Side-chain recognition between a minibinder and a PH domain-containing protein

The target was a PH domain-containing protein, possibly a single domain of it, with this sequence: MSLDVYIKSKKKEEDREWVANITHNMNKMAQRIFVSENKETLYDYVWRPEELGREIDTDEMKNVLTKGICIMISKRKSLLKYEPENGWGSYDSFLKFLIKYKEACEDHPGYIIEASR

The site was a helical surface mixing hydrophobic and charged side chains. The 89-residue minibinder began as: HETPEEAIQRLLNALTSIARRLRRMKGGGKELAREIASRIRAVETFADLDAVLNEYGGIEAGPEYNPDVEAESNALVDVLVERMIRMLN

Folding the sequences together gives this model.
């Protein structure tokens, strides 16, 4: 039970690149991280970008992920309580996933985000 | 004045830029990445961290990508993040 995240070119529909995978067990931690003035969470962008009512591109997601990473770092102590109790997923693995995702977005400006649950 | 989140963002972006340049150096990218990692592990304040990263802001990047530098340059981001977590917590 995990999320695959992809990015795809607007120009070449077949140019779809897998970026990373993360366990759904990180959902609770992601829901604690608020990344917009409208109280949207990192969970909303990462797990459910299609439900935001607009198309999310890599330029926007890059900024969201950067804010999420900054909050992960500055608020680590308070976020550790949301680590999965069963050990499938961790603060460290989620942080690494976010960094990898941000780098992919930076490397592919103007791409469209796709989340596959 | 800069918030902690703003400082973290600025330092992450600076290191990401350094890492990308290391992958395009003509040679020595692995060794320089290891040097930078060692320097980052030794700082005790955000000001010192900033100073270290500023020393490497002038890395000259060429047109060729050197994939053999990827492991060390990617590790730099992990090193920076771990150090910032330690200094803030």
């Amino acid at each position: 039970m995990s999320l695959d995240v992809y990015i795809k070119s607007k120009k070449k529909e077949e140019d779809r690149e897998w970026v990373a995978n993360i366990t759904h067990n990180m959902n609770k931690m992601a829901q604690r991280i608020f990344v917009s003035e409208n109280k949207e969470t990192l969970y909303d962008y990462v797990w459910r970008p299609e439900e935001l009512g607009r198309e999310i591109d890599t330029d926007e997601m890059k900024n969201v992920l950067t804010k999420g990473i900054c909050i992960m770092i500055s608020k680590r102590k308070s976020l550790l309580k949301y680590e999965p109790e069963n050990g499938w997923g961790s603060y460290d693995s989620f942080l690494k996933f976010l960094i990898k995702y941000k780098e992919a977005c930076e490397d592919h400006p103007g791409y469209i985000i796709e989340a596959s649950r | 004045h800069e918030t902690p989140e703003e400082a973290i963002q600025r330092l992450l972006n600076a290191l990401t830029s350094i890492a990308r340049r290391l992958r395009r150096m003509k040679g020595g990218g692995k060794e320089l990445a290891r040097e930078i990692a060692s320097r980052i592990r030794a700082v005790e304040t955000f000001a010192d961290l900033d100073a270290v990263l500023n020393e490497y802001g002038g890395i000259e990047a060429g047109p060729e990508y050197n994939p053999d530098v990827e492991a060390e340059s990617n590790a730099l981001v992990d090193v920076l993040v771990e150090r910032m977590i330690r200094m803030l917590n």

In the starting model, binder helix 1 ran from target Cys70 and Ser74, past Thr66 and Ile69, to the acidic pair Glu106 and Asp107. Binder helix 4 covered target Ile73, Leu95 and Ile99. All structures and effects described here were computed, and none was confirmed by experiment. Each step made one mutation in the template, meaning the best binder up to that point.

1. Val81Phe, in helix 4, ranked far worse than the starting design. Valine had rested against target Ile73 and Leu95, whereas the phenylalanine variant could not be placed reliably on the target. The ring was probably too large for the space.

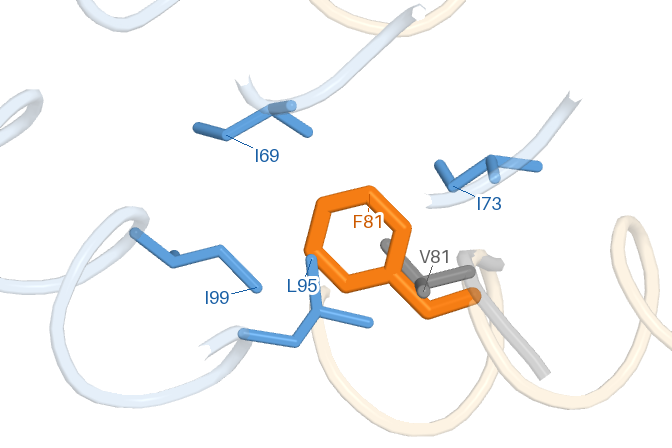
Val81Phe near target Ile69, Ile73, Leu95 and Ile99, with the old side chain gray, the new one orange and target residues blue. In every panel, a dashed line is a polar contact in that particular model; the description keeps to bonds found in a majority of the models.

2. With Gln9Ser, in helix 1, predicted affinity rose, and the variant became the template. Glutamine had packed against target Thr66 and Cys70, which serine only grazed. Any benefit may have arisen further along the helix, where Leu12 met target Lys102, Thr16 hydrogen-bonded to target Glu106, and Arg23 formed a salt bridge with target Glu103.

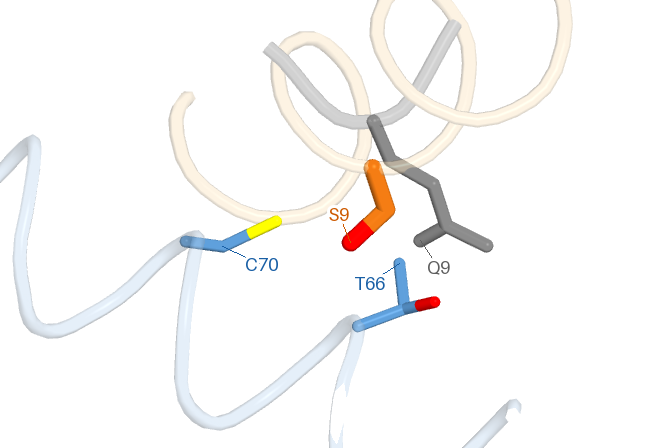
Gln9Ser beside target Thr66 and Cys70.

3. Met84Leu, in helix 4, improved the modelled interface and was carried forward. Both side chains lay against target Ile73, so the contacts did not explain the gain. The branched, less flexible leucine may simply have fitted that surface better.

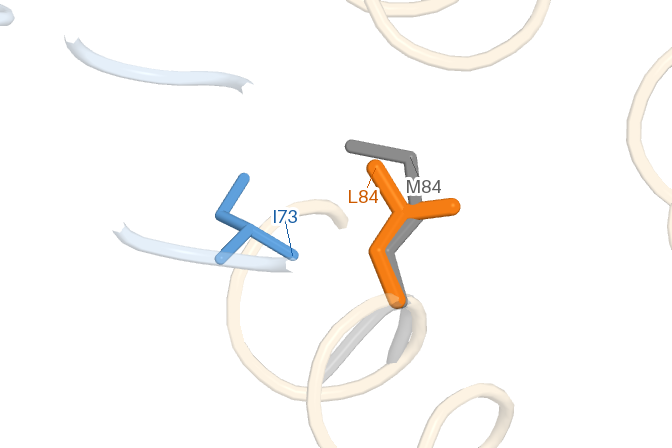
Met84Leu beside target Ile73.

4. Asp78Thr, in helix 4, ranked worse and was set aside. Aspartate had just reached target Lys96, while threonine made no lasting contact. Binder Thr16 also lost its packing against target Glu103, although binder Glu5 gained a hydrogen bond to target Ser74. Even a light contact with the lysine may have been useful.

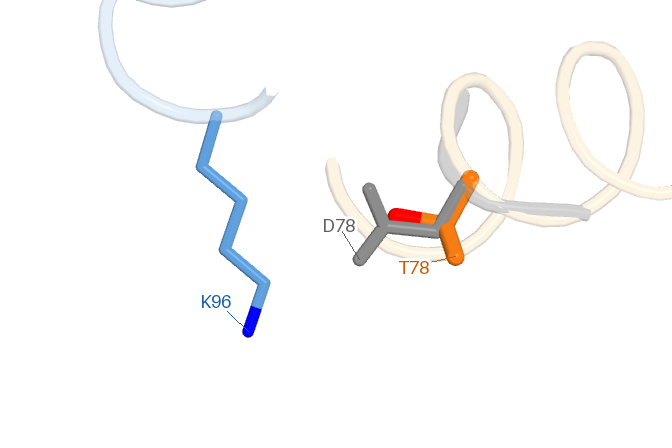
Asp78Thr with target Lys96.

5. Glu5Asn, early in helix 1, left predicted affinity about the same, and the template stood. Glutamate had brushed target Cys70 and Ser74, and asparagine hydrogen-bonded to that serine. Such a bond at the edge of an interface often adds little, since water competes for both partners.

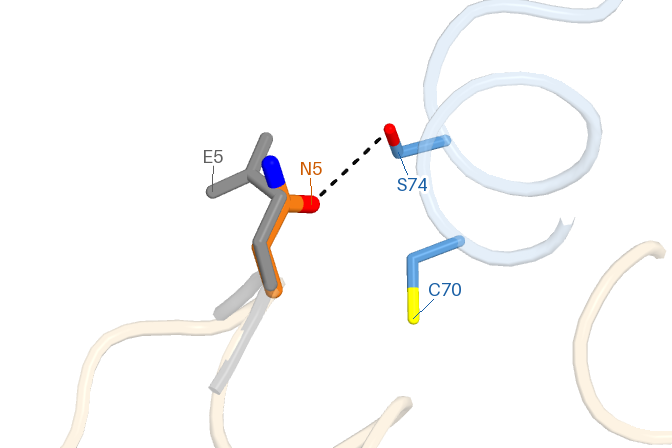
Glu5Asn with target Cys70 and Ser74.

6. Ser9Gln ranked better, and the restored glutamine joined Leu84 in the template. It packed against target Thr66, Lys67 and Cys70, while binder Leu12 traded target Lys102 for Thr66 and Cys70. The opposite mutation had also helped, in step 2, when binder residue 84 was methionine. That background may have mattered, but the contacts did not resolve the discrepancy.

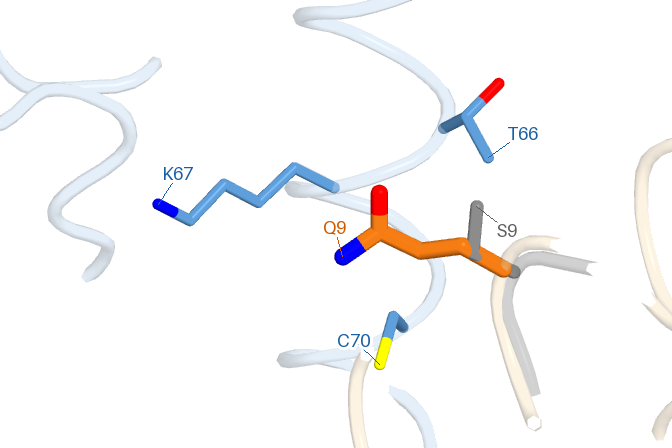
Ser9Gln beside target Thr66, Lys67 and Cys70.

7. Leu88Asn, at the end of helix 4, ranked level with the template and was not adopted. Leucine's packing against target Ser74 disappeared, as did a backbone hydrogen bond between binder Asn89 and target Lys77. These peripheral contacts were apparently dispensable, or were offset as binder Ile8 met target Ile73.

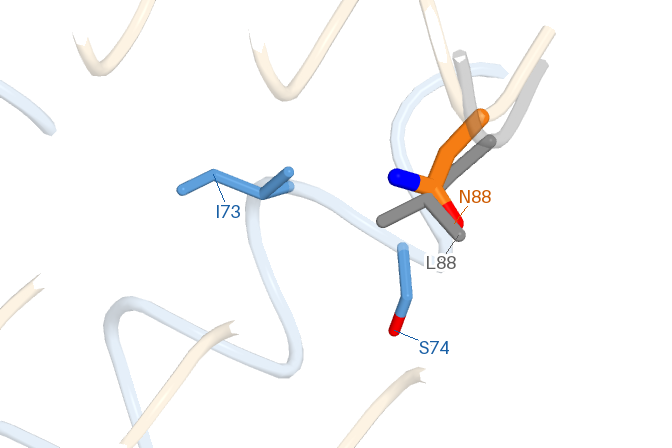
Leu88Asn with target Ile73 and Ser74.

8. On mutation Leu12Phe, in helix 1, predicted affinity fell sharply. Leucine had nestled among target Thr66, Ile69, Cys70 and Ile73. The ring kept only Ile69 of these and reached target Ile99 and Lys102, while binder Asn13 lost its hydrogen bond to that lysine. The extra bulk probably disturbed the seating of the helix.

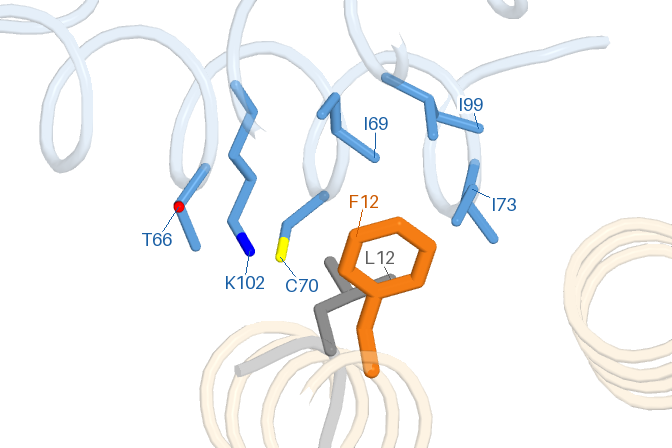
Leu12Phe among target Thr66, Ile69, Cys70, Ile73, Ile99 and Lys102.

9. Gln9Ala made no appreciable difference to the ranking, so glutamine stayed. Alanine merely skimmed target Thr66 and Cys70 and no longer reached Lys67, while binder Leu12 regained target Lys102. Together with the serine results, this suggested that helix 1 could accommodate either a small residue or glutamine here.

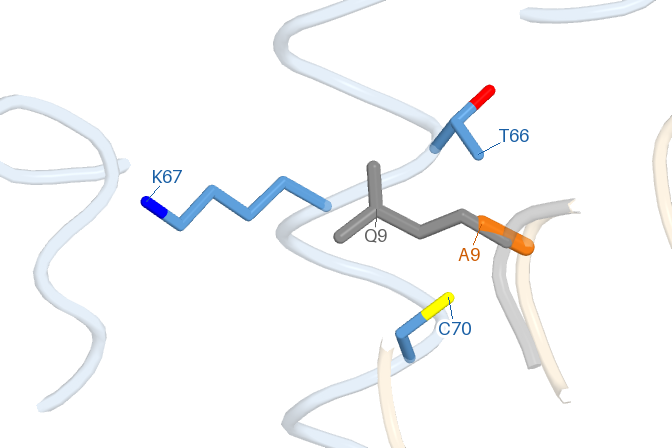
Gln9Ala with target Thr66, Lys67 and Cys70.

10. With Thr16Tyr, in helix 1, the modelled interface deteriorated greatly. Threonine had packed against target Lys102 and Glu103 and hydrogen-bonded to Glu106. Tyrosine leaned on both glutamates without that bond, and binder Leu12 lost target Thr66 and Ile69. The ring presumably held its hydroxyl too far out to substitute.

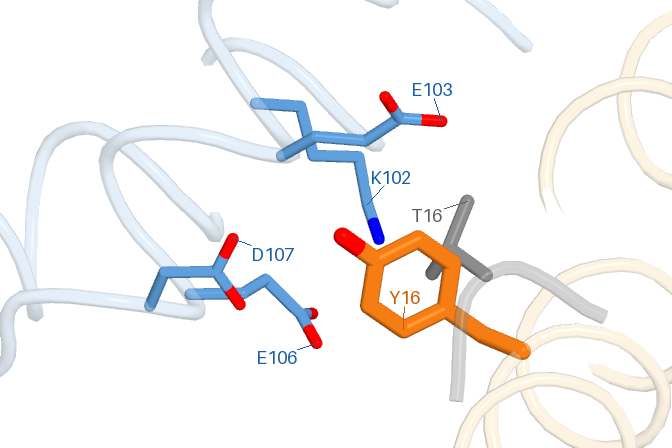
Thr16Tyr with target Lys102, Glu103, Glu106 and Asp107.

11. Asn13Trp, in helix 1, ranked far worse. The asparagine amide had linked target Thr66 and Lys102 through hydrogen bonds, whereas tryptophan found no stable partner. The lost bonds, the added bulk or both could have been responsible.

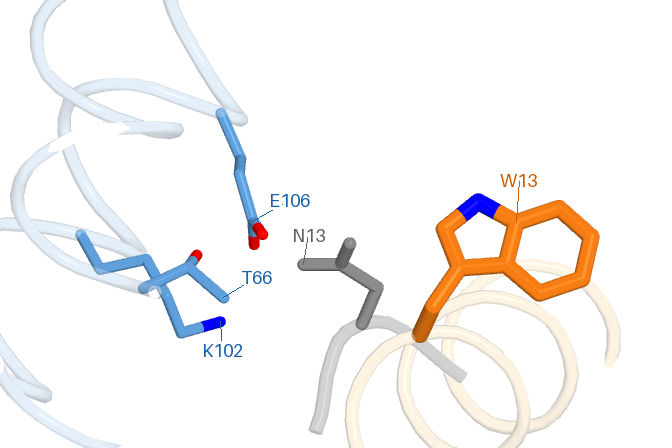
Asn13Trp with target Thr66, Lys102 and Glu106.

12. Arg20Pro, in helix 1, brought a steep fall in predicted affinity. Arginine had formed a salt bridge with target Asp107, lain against Glu106 and hydrogen-bonded to its backbone. Proline kept none of this and, lacking a backbone amide hydrogen, may also have distorted the helix.

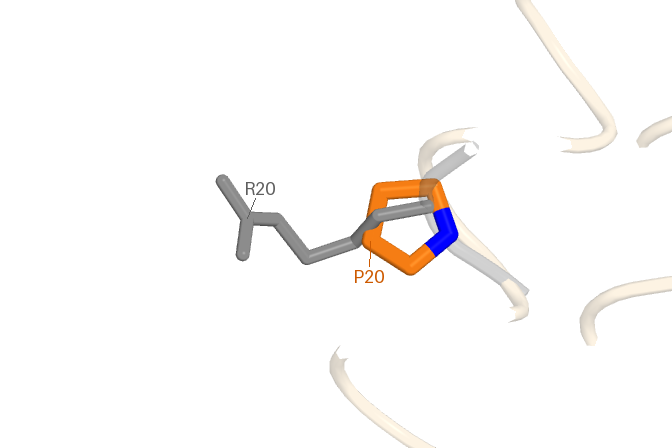
Arg20Pro, with the old binder laid onto the new pose and no target residue near enough to draw.

13. Asn13Ala ranked far worse than the template. Like tryptophan, alanine gave up the hydrogen bonds to target Thr66 and Lys102, but it was too small to cause crowding. The two variants together pointed to the polar bonds of asparagine as the important feature.

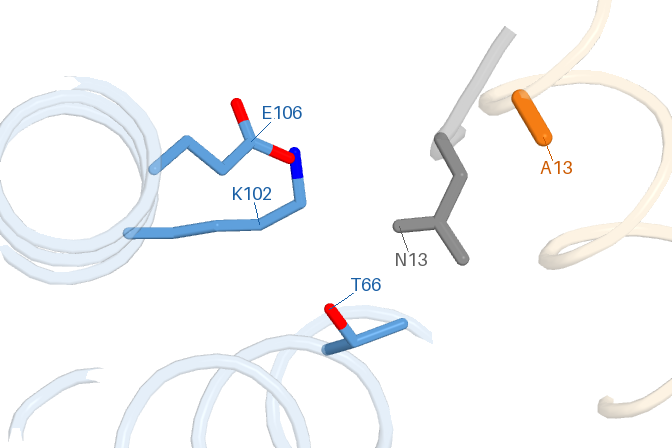
Asn13Ala with target Thr66, Lys102 and Glu106.

14. After Thr16Val, the modelled interface deteriorated markedly. Valine lost the hydrogen bond to target Glu106 and made only glancing contact with that residue and Lys102. Because valine resembles threonine with a methyl in place of the hydroxyl, the comparison implied that shape alone was insufficient.

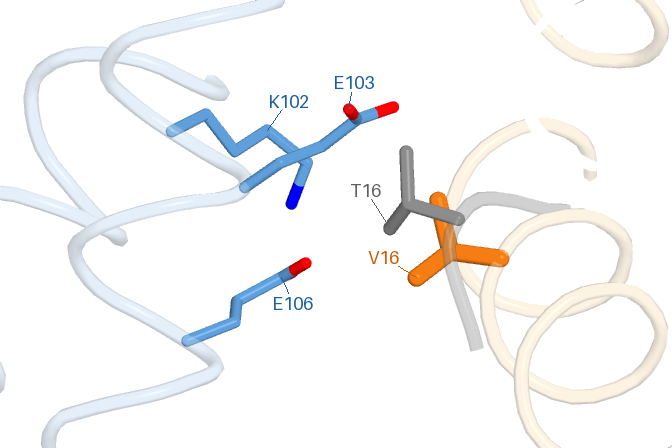
Thr16Val with target Lys102, Glu103 and Glu106.

15. Thr16Arg ranked worse, though less severely than the tyrosine and valine variants. Arginine formed salt bridges with target Glu103, Glu106 and Asp107 and a hydrogen bond to the Glu103 backbone. However, packing against target Lys102 was lost, and binder Gln9 parted from target Lys67 and Cys70. Complementary charge seemed unable to make up for threonine's compact fit.

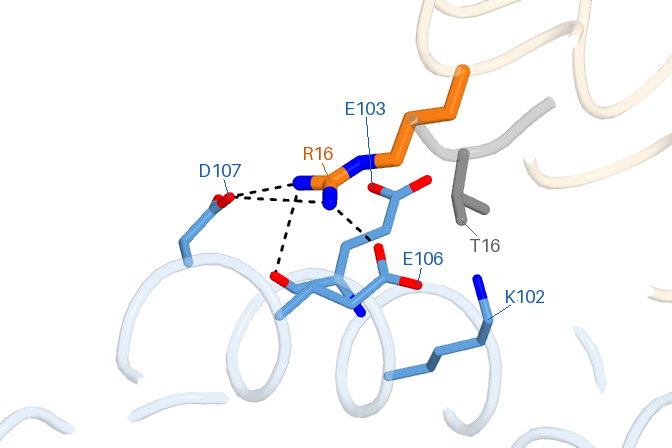
Thr16Arg with target Lys102, Glu103, Glu106 and Asp107.

16. With Ile85Asp, in helix 4, predicted affinity fell a long way. Isoleucine had packed against target Ile73 and Arg76, and aspartate replaced this with a salt bridge to the arginine. The ion pair probably could not repay the lost hydrophobic contact and the cost of placing a charge beside a nonpolar patch.

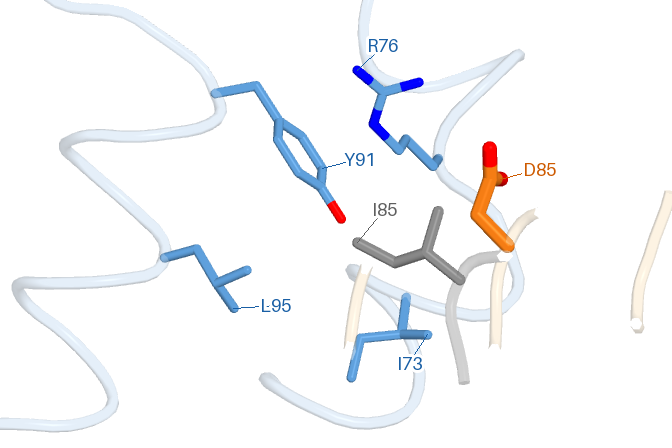
Ile85Asp with target Ile73, Arg76, Tyr91 and Leu95.

17. Asp78Tyr ranked about the same, and aspartate was retained. In this template it formed a salt bridge with target Lys96, whereas tyrosine lay against Lys96 and Ile99. Either way of engaging the lysine appeared to serve, and the threonine of step 4 had offered neither.

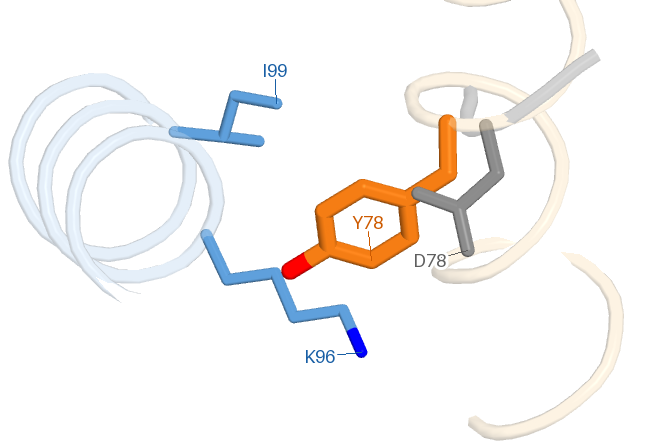
Asp78Tyr with target Lys96 and Ile99.

18. Leu84Lys ranked far worse. Leucine had covered target Ile73, and with lysine the prediction gave no dependable arrangement of the complex. As at binder position 85, a charge seemed poorly suited to this hydrophobic surface.

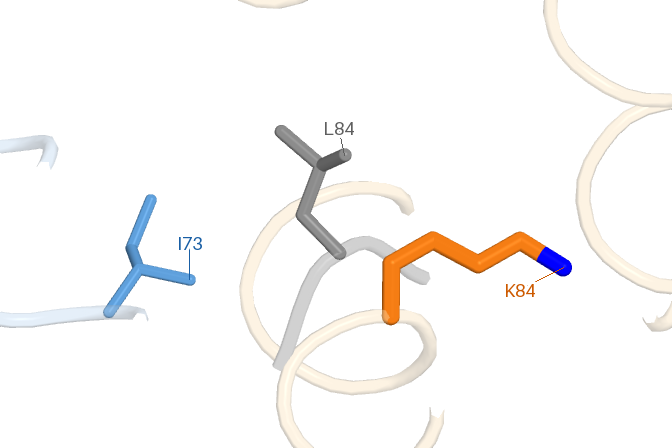
Leu84Lys with target Ile73.

19. With Ile8Ala, in helix 1, predicted affinity rose greatly, and the variant became the template. Alanine packed against target Cys70, as isoleucine had. Nearby, binder Leu12 gained target Lys102 and left Thr66, Cys70 and Ile73. The smaller side chain may have let the helix settle more comfortably, although the contacts alone did not account for so large a gain.

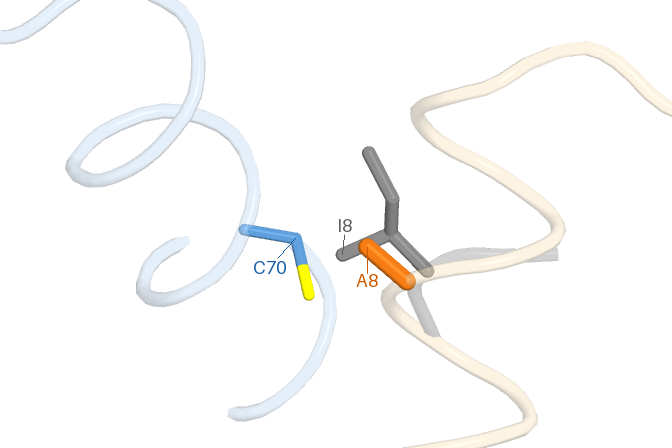
Ile8Ala beside target Cys70.

The design from step 19 was the best overall. It differed from the start only by Ile8Ala and Met84Leu, ranked far better, and had a confidently predicted interface. Its sequence was: HETPEEAAQRLLNALTSIARRLRRMKGGGKELAREIASRIRAVETFADLDAVLNEYGGIEAGPEYNPDVEAESNALVDVLVERLIRMLN

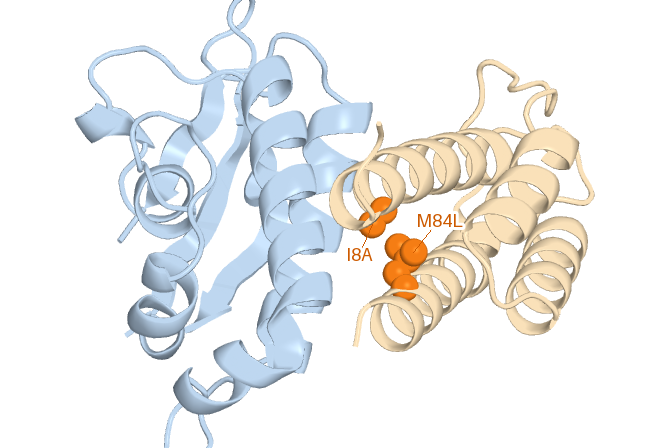
The whole final complex, with the target pale blue, the binder pale orange and the side chains changed by Ile8Ala and Met84Leu as orange spheres.

On binder helix 4, the predictions favored moderately sized aliphatic side chains around target Ile73: Val81, Leu84 and Ile85. On helix 1, they favored a small Ala8 against target Cys70 and Leu12 against target Ile69, followed by short polar residues, with Asn13 bonding to target Thr66 and Lys102 and Thr16 to target Glu106. Beyond these, binder Arg20 and Arg23 paired with target Asp107 and Glu103, although Arg23 was never varied and Arg20 was replaced only by proline.

Binder positions 5, 9 and 88 tolerated the substitutions tried, and position 78 accepted aspartate or tyrosine. The predictions disfavored aromatic rings at 12, 13, 16 and 81, lysine at 84, aspartate at 85, proline at 20, and removal of the hydrogen-bonding groups at 13 and 16. At 16 and 85, they preferred the existing close fit to new salt bridges.